The target is a DUF2141 domain-containing protein from Cyclobacteriaceae, possibly a single domain of it. The site consists mostly of loops, with some residues from strands, and the binder is a 118-residue nanobody.

Target sequence: MFQLIFLLISLFSFQSNQASLELRIENAKNDQGLVRVLVFNQADGFPDKAGKAVRMANLSIKNKIAVITFDDLPPGNYAIAVFHDSSKSGKIRTNLVGFPLDRYGFSNNATGIMGPPSFEKAAFPITTGKNSITISMR

Starting nanobody: EVQLVESGGGLVQPGGSLRLSCAASDYISRVSAVGWYRQAPGKGREFVAAILRGGKLLYADSVKGRFTISRDNSKNTVYLQMNSLRAEDTAVYYCAALDRYNPLKRYWGQGTQVTVSS

Predicted complex (target, then binder):
């Protein structure tokens, strides 16, 4: 009796706490290098402080697309920053005048006025069960 | 790394004026924009005004006609003249600079308090 109840509670708790996010990242310039992903659940550190991210990934690119599923996410608000690291340097390439040569993007395809968007502008809800979003890099 | 030092905050009555200053530790060649954000209690940081490297000026709609951003290149300093201040302008004002080469990197000052109250 108690072991069956314990198993049912464990299954229910696992099911009730589980959210997954399928992230599709489109519009890479080519298939060379990696797409680097930072996932945040707070404004602090968004979008560039890896130590403040709750998830990170480095993704291979096929047909200018990168895809990942993040499992075991607590429900809540998240914001995502991505960039195509075409040289595998860990940094966005720029031309001689400072314009980015590597593509990048944010959840909700958010933009900022002076620099990256705020966490709030890029934030989207993750709920229990399956979630999916697409980021189109620019 | 760019360091930003704000000054000029304080307490002012509605309709009054303040001038904020932001001194940068590095020259304009290391940033693509310098400007101001503000954060009222319980809210996120919101854009106020910026001056781009090429001289273009940007203003939030809420401050157009009341606030003026300017730059003194010889002092490596950006100013925000705030006129016709209202209670809703009460916030911590942050100087911000955008890295010239990394569009994801923005530098922040420590902030200066502006309080508009009667």
């Amino acid at each position: 009796m108690f072991q069956l109840i314990f198993l049912l509670i464990s299954l229910f708790s696992f099911q009730s706490n589980q959210a997954s996010l399928e992230l599709r990242i489109e519009n890479a310039k080519n298939d060379q290098g990696l797409v680097r992903v930072l996932v945040f659940n707070q404004a602090d550190g968004f979008p560039d402080k890896a130590g403040k991210a709750v998830r990170m990934a480095n993704l291979s690119i096929k047909n200018k697309i990168a895809v990942i599923t993040f499992d075991d996410l607590p429900p809540g608000n998240y914001a995502i920053a991505v960039f195509h690291d075409s040289s595998k340097s860990g940094k966005i390439r720029t031309n001689l005048v400072g314009f980015p040569l590597d593509r990048y993007g944010f959840s909700n395809n958010a933009t900022g006025i002076m620099g990256p968007p705020s966490f709030e502008k890029a934030a989207f809800p993750i709920t229990t069960g399956k979630n999916s979003i697409t980021i189109s890099m620019r | 790394e760019v360091q930003l030092v704000e000054s000029g905050g304080g307490l002012v009555q509605p309709g009054g004026s303040l001038r904020l200053s932001c001194a940068a530790s590095d020259y304009i060649s290391r940033v693509s924009a310098v400007g101001w954000y503000r954060q009222a209690p319980g809210k996120g940081r919101e854009f106020v005004a910026a001056i781009l490297r090429g001289g273009k000026l940007l203003y939030a709609d809420s401050v157009k006609g009341r606030f003026t951003i300017s730059r003194d290149n010889s002092k490596n300093t950006v100013y925000l003249q705030m006129n016709s201040l209202r209670a809703e302008d009460t916030a911590v004002y942050y100087c911000a600079a955008l890295d010239r080469y990394n569009p994801l990197k923005r530098y922040w000052g420590q902030g200066t308090q502006v309080t508009v109250s009667s």

Numbering is sequential along each chain and follows no antibody scheme. All structures and binding effects here are computed, not measured.

At the start, binder A33, F47 and A50 gather around target M114, whose backbone forms hydrogen bonds with binder Y37 and R106. In CDR3, binder P103 and L104 cover a patch formed by target I92, P100, Y104 and F106. This nanobody is the first lead.

## Design 1: R106Y

The CDR3 substitution R106Y has a positive predicted effect and gives a new lead. Arginine hydrogen-bonds to the backbone of target M114 and P116 but packs only against P116. Tyrosine lies along M114, G115 and P116, bonding to the backbone of the latter two. Binder L98 also gains contact with M114, while binder Y37 loses its hydrogen bond. A flat ring probably suits this stretch, where glycine leaves the backbone accessible.

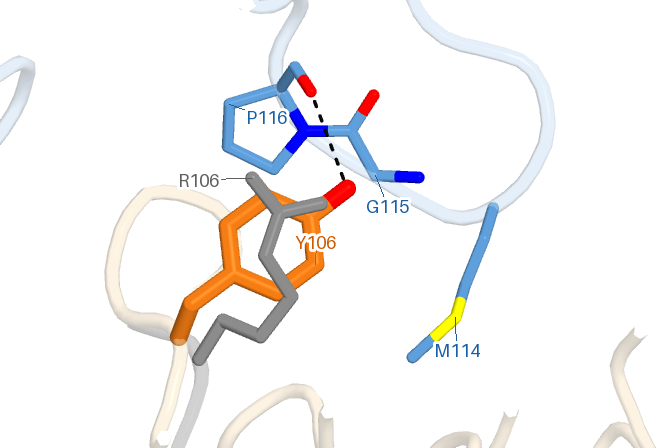
R106Y, with the old side chain gray, the new one orange, and target M114, G115 and P116 blue. Only one of the repeated predictions is pictured each time, with dashes for its possible hydrogen bonds; the description keeps to bonds found in a majority of the models.

## Design 2: V34I, L98T, Y101F, Y106F

Combining V34I in CDR1 with L98T, Y101F and Y106F in CDR3 has a strongly negative predicted effect. No reliable binding geometry emerges. In the current lead, binder L98 and Y106 both cover target M114 and G115, and binder Y101 meets target G98, so several contacts are at risk together.

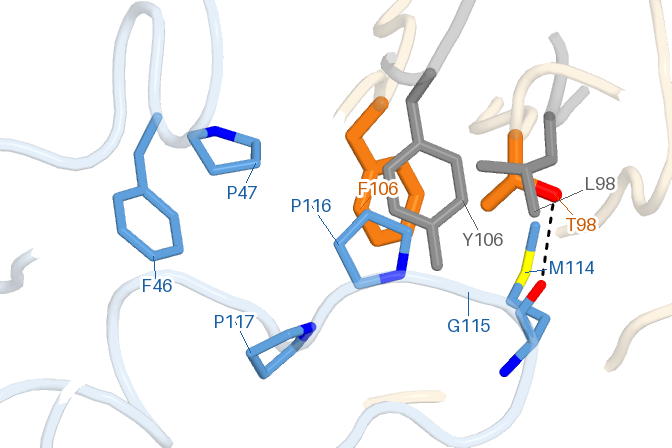
Y106F and L98T near target F46, P47 and M114 to P117.

## Design 3: L98N

For L98N alone, the predicted effect is strongly negative. Leucine rests against target M114 and G115, whereas the asparagine variant cannot be placed with confidence. The side chains are similar in size, which suggests that the polar amide is poorly suited to lying beside methionine.

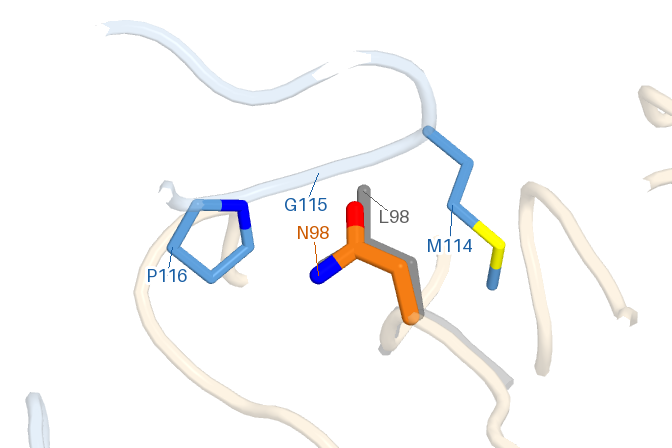
L98N beside target M114, G115 and P116.

## Design 4: L104F

With L104F in CDR3, the predicted effect is positive, and the substitution is kept. Phenylalanine retains leucine's contacts with target I92, Y104 and F106 and also reaches P47, probably filling this partly aromatic patch more completely. Elsewhere, binder R53 now meets target V97, and binder N102 hydrogen-bonds to target D48.

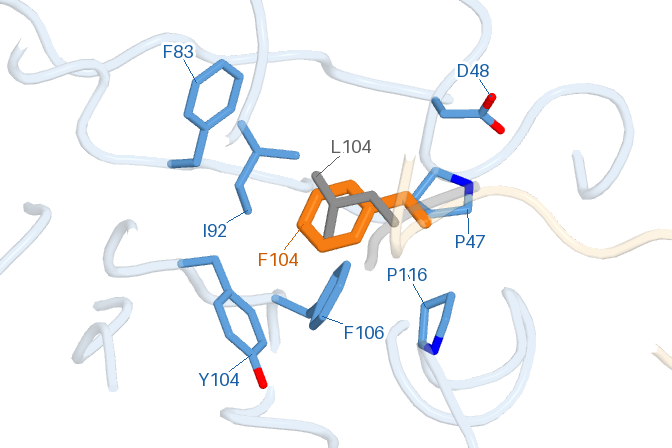
L104F among target P47, I92, Y104 and F106.

## Design 5: G54T

G54T in CDR2 has a positive predicted effect and joins the current lead. Glycine only grazes target V97, but threonine packs against it. The likely benefit is a small nonpolar contact where there was no side chain before.

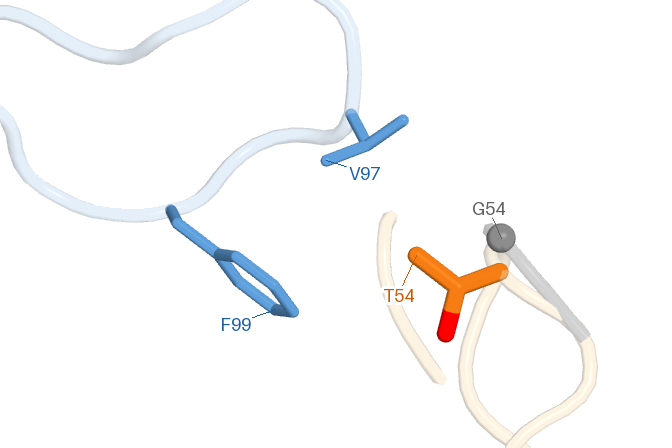
G54T next to target V97 and F99.

## Design 6: N102Q

The predicted effect of N102Q in CDR3 is strongly negative. Asparagine hydrogen-bonds to target D48, and with glutamine the complex has no dependable model. The amide is retained but sits one methylene farther out, so reach or local loop geometry may matter.

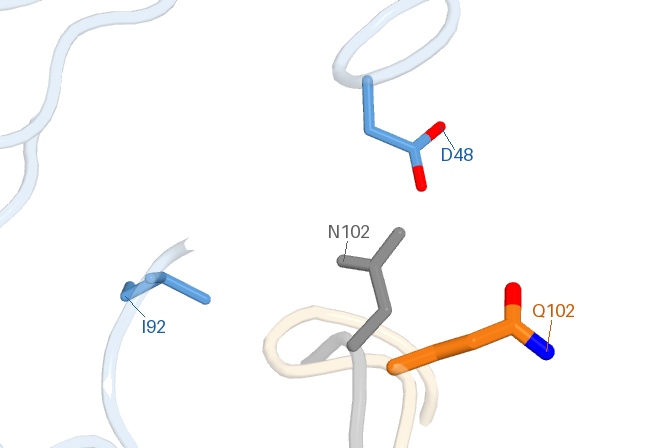
N102Q with target D48 and I92.

## Design 7: V34M

V34M in CDR1 has an essentially neutral predicted effect, and the current lead stands. Valine and methionine both merely brush target M114, consistent with a position that contributes little directly.

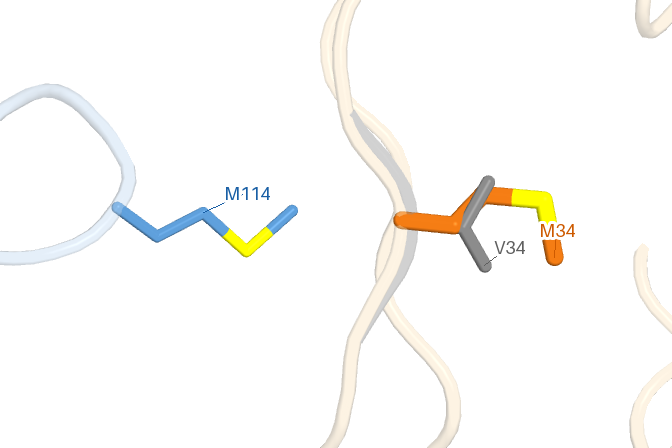
V34M near target M114.

## Design 8: V34M, L52F, L58K, Y101G

Together, V34M, L52F, L58K and Y101G have a positive predicted effect, and all four are carried forward. In CDR2, position 52 exchanges leucine's contact with target F99 for a ring against target M114, a commonly favorable pairing. Binder K58 preserves the packing against target I113 and adds a hydrogen bond to its backbone.

Binder positions 34 and 101 make only marginal contact before and after, while binder A96 and R100 gain contacts with target M114 and V97, respectively. The CDR2 changes offer a plausible explanation, but neither is tested alone.

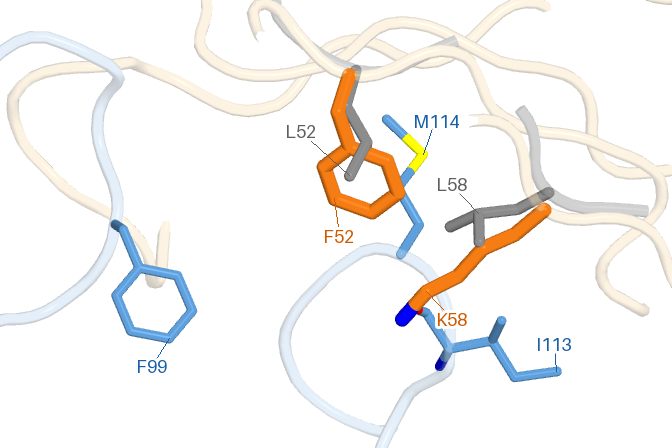
L58K and L52F with target F99, I113 and M114.

## Design 9: F52L, T54N, N102Y, F104Y

The set F52L, T54N, N102Y and F104Y yields a strongly negative predicted effect and an uncertain binding mode. The replaced residues engage target M114, V97, D48 and the I92 patch, respectively. With so much of the interface altered, no single cause can be identified.

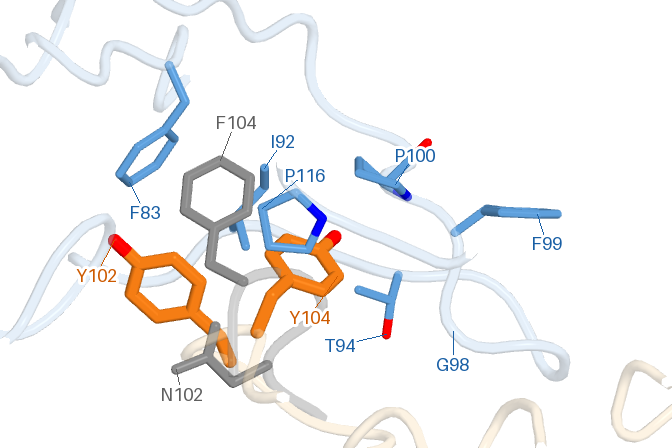
F104Y and N102Y near target F83, I92, T94 and P100.

## Design 10: S32Y, G35I, L98A, Y106W

When S32Y, G35I, L98A and Y106W are combined, the predicted effect is strongly negative. No trustworthy complex results. Tyrosine adds bulk where serine meets target G98, and the other substitutions reshape the surface around target M114. Crowding and the loss of leucine's packing are both possible causes.

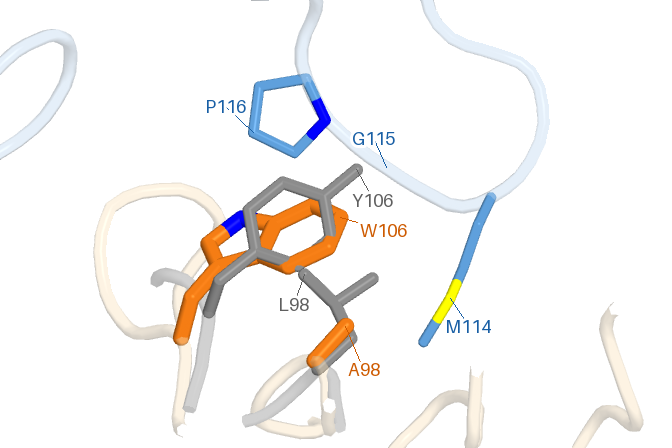
Y106W and L98A, laid onto the earlier design's pose, with target M114, G115 and P116.

## Design 11: F104H

On its own, F104H has a strongly negative predicted effect. Phenylalanine sits among target P47, I92, Y104 and F106, but with histidine the binder's placement is unresolved. Since leucine is accommodated here in earlier leads, the patch appears to need hydrophobicity more than a ring as such.

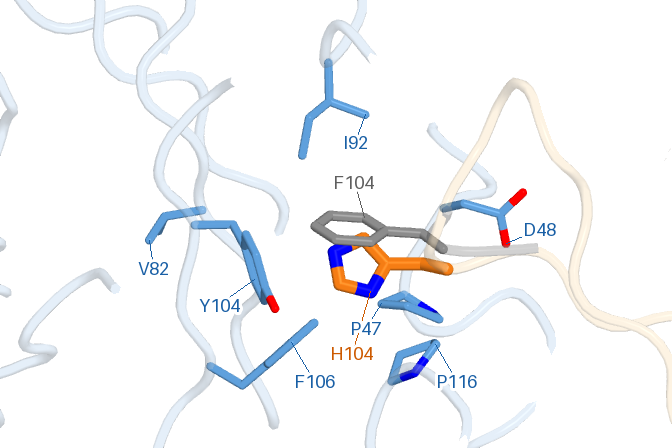
F104H, superimposed on the earlier design's pose, among target P47, I92, Y104 and F106.

## Design 12: R30S, L98T, K105L, Y106R

A strongly negative predicted effect follows from R30S, L98T, K105L and Y106R. T98 scarcely reaches target M114 and G115, and binder R106 bonds to the M114 backbone without reproducing tyrosine's packing. Binder Y37 regains its hydrogen bond, but K58 loses its own, and binder F52 and R100 lose their packing against target M114 and V97.

Binder position 30 has no steady contact either way. Removing binder K105 should ease repulsion from target K49, but the lost packing seems to outweigh any such benefit.

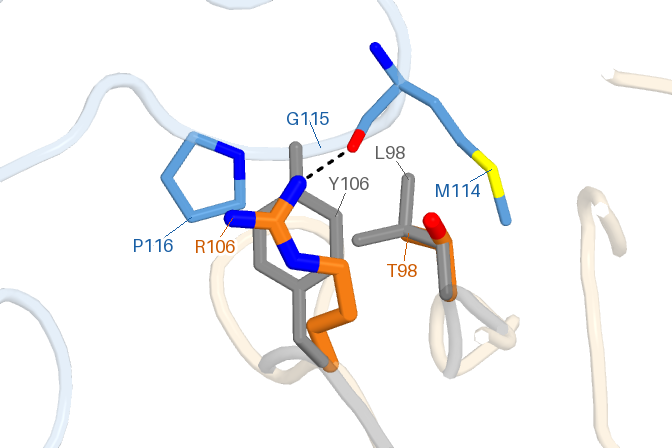
Y106R and L98T beside target M114, G115 and P116.

## Design 13: G35D, L98F, N102D, Y106F

For G35D, L98F, N102D and Y106F together, the predicted effect is strongly negative. The model settles on no clear arrangement. N102D would put a negative charge beside target D48, while the others alter the surroundings of target M114. Their individual costs cannot be separated.

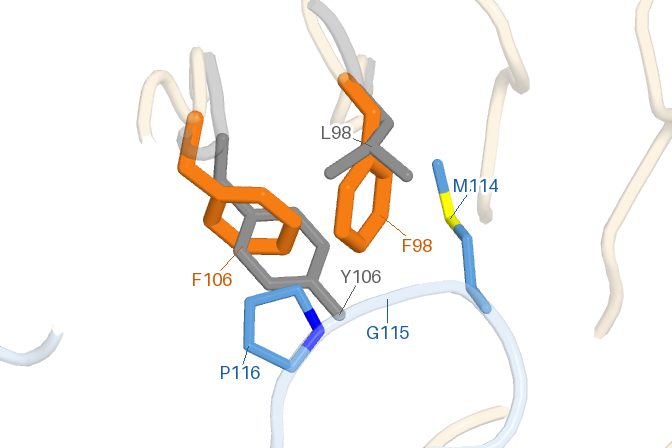
Y106F and L98F, overlaid on the earlier design's pose, with target M114, G115 and P116.

## Design 14: N102L

N102L produces a strongly negative predicted effect, with no credible bound orientation. Leucine is close to asparagine in size, but its side chain cannot hydrogen-bond to target D48. Taken with N102Q, this suggests that the position needs both polarity and a short reach.

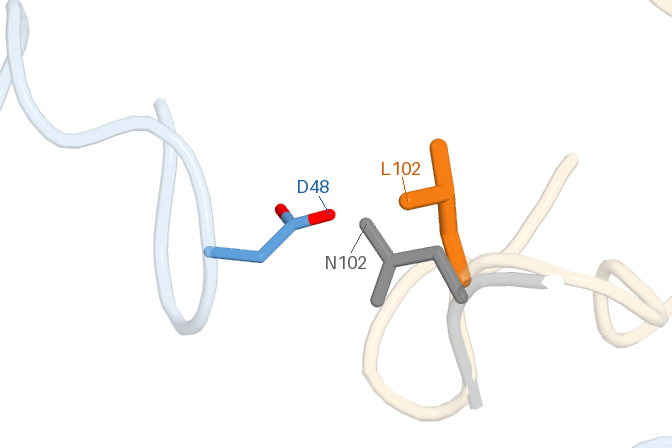
N102L beside target D48.

## Design 15: A50T, F52M, P103I, F104H

The joint predicted effect of A50T, F52M, P103I and F104H is strongly negative, and the complex is poorly defined. In the current lead, the first two positions contact target M114 and the others cover the I92 patch. F104H is damaging alone and may be sufficient here, although removing proline could also loosen CDR3.

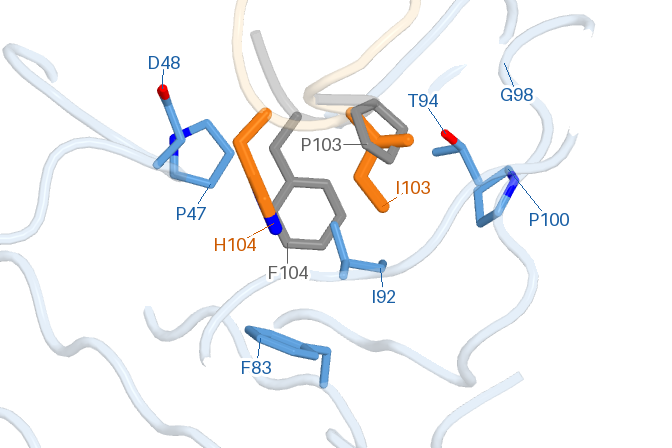
F104H and P103I, placed on the earlier design's pose, near target P47, I92, T94 and P100.

## Design 16: F52A, R100F, N102T, F104T

With F52A, R100F, N102T and F104T, the predicted effect is strongly negative. No convincing pose remains. The substitutions remove rings from target M114 and the I92 patch, change the partner of target D48, and replace an arginine lying along target V97 and G98. Any of these could contribute.

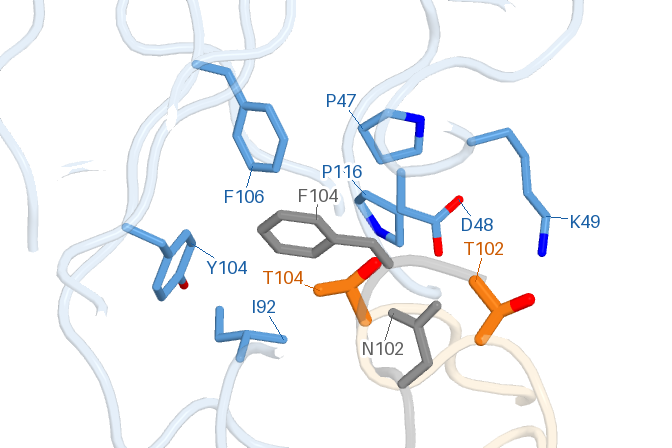
F104T and N102T with target P47, D48, I92, Y104 and F106.

## Design 17: A50V

The predicted effect of A50V in CDR2 is about neutral, so alanine stays. Both side chains contact target M114. Binder K58 loses its bond to target I113, and binder R100 its packing against target V97. The contacts do not explain why these losses cost so little.

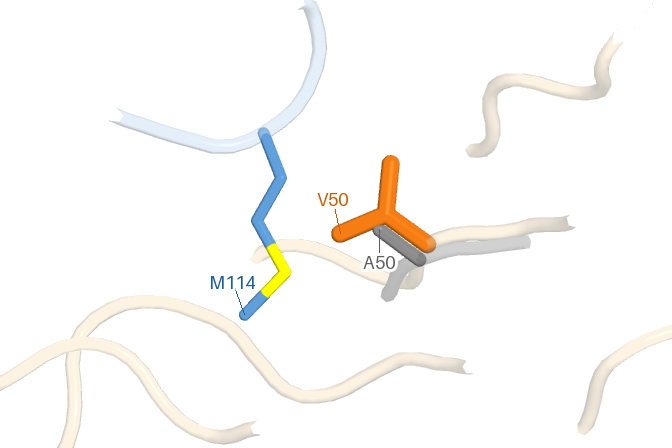
A50V next to target M114.

## Design 18: Y106S

Y106S has a negative predicted effect. Where tyrosine spans target M114 to P116, serine only skims P116. Binder F47 and A96 lose their packing against M114, and binder K58 its bond to target I113. Binder Y37 recovers its hydrogen bond, but that apparently cannot replace the ring's broad contact.

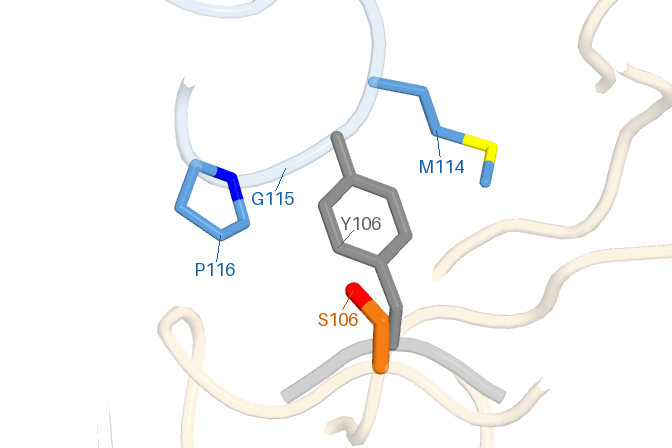
Y106S beside target M114, G115 and P116.

## What the target favors

Design 8 is the best overall, with a strongly positive predicted effect relative to the start. It carries V34M, L52F, G54T, L58K, Y101G, L104F and R106Y.

Final nanobody: EVQLVESGGGLVQPGGSLRLSCAASDYISRVSAMGWYRQAPGKGREFVAAIFRTGKLKYADSVKGRFTISRDNSKNTVYLQMNSLRAEDTAVYYCAALDRGNPFKYYWGQGTQVTVSS

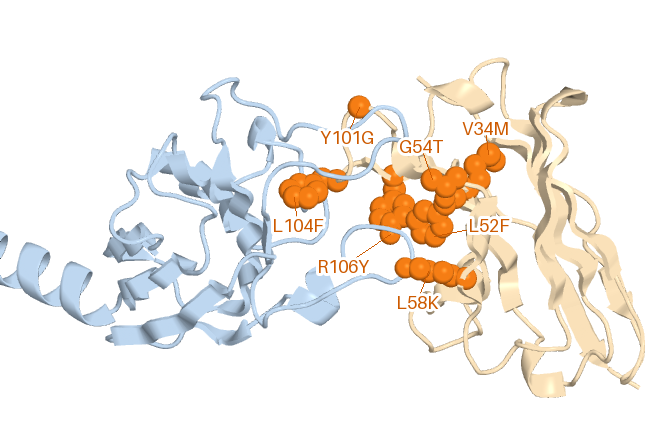
The final complex, with the target pale blue, the binder pale orange and side chains that differ from the start as orange spheres.

The predictions favor a largely nonpolar enclosure for target M114 to P116, with leucine at binder position 98 and tyrosine at 106, supported by A33, F47 and alanine or valine at 50. Binder F52 and K58 fit this region too, though they are favored only as part of a group. The patch around target I92 is best served by phenylalanine at binder position 104, next to P103. Asparagine at 102 supplies a short hydrogen-bonding partner for target D48, and threonine at 54 adds packing against target V97.

The predictions disfavor a polar amide at binder position 98, histidine at 104, glutamine or leucine at 102, and serine or arginine in place of Y106. They favor keeping these CDR3 contacts intact while adding packing around them.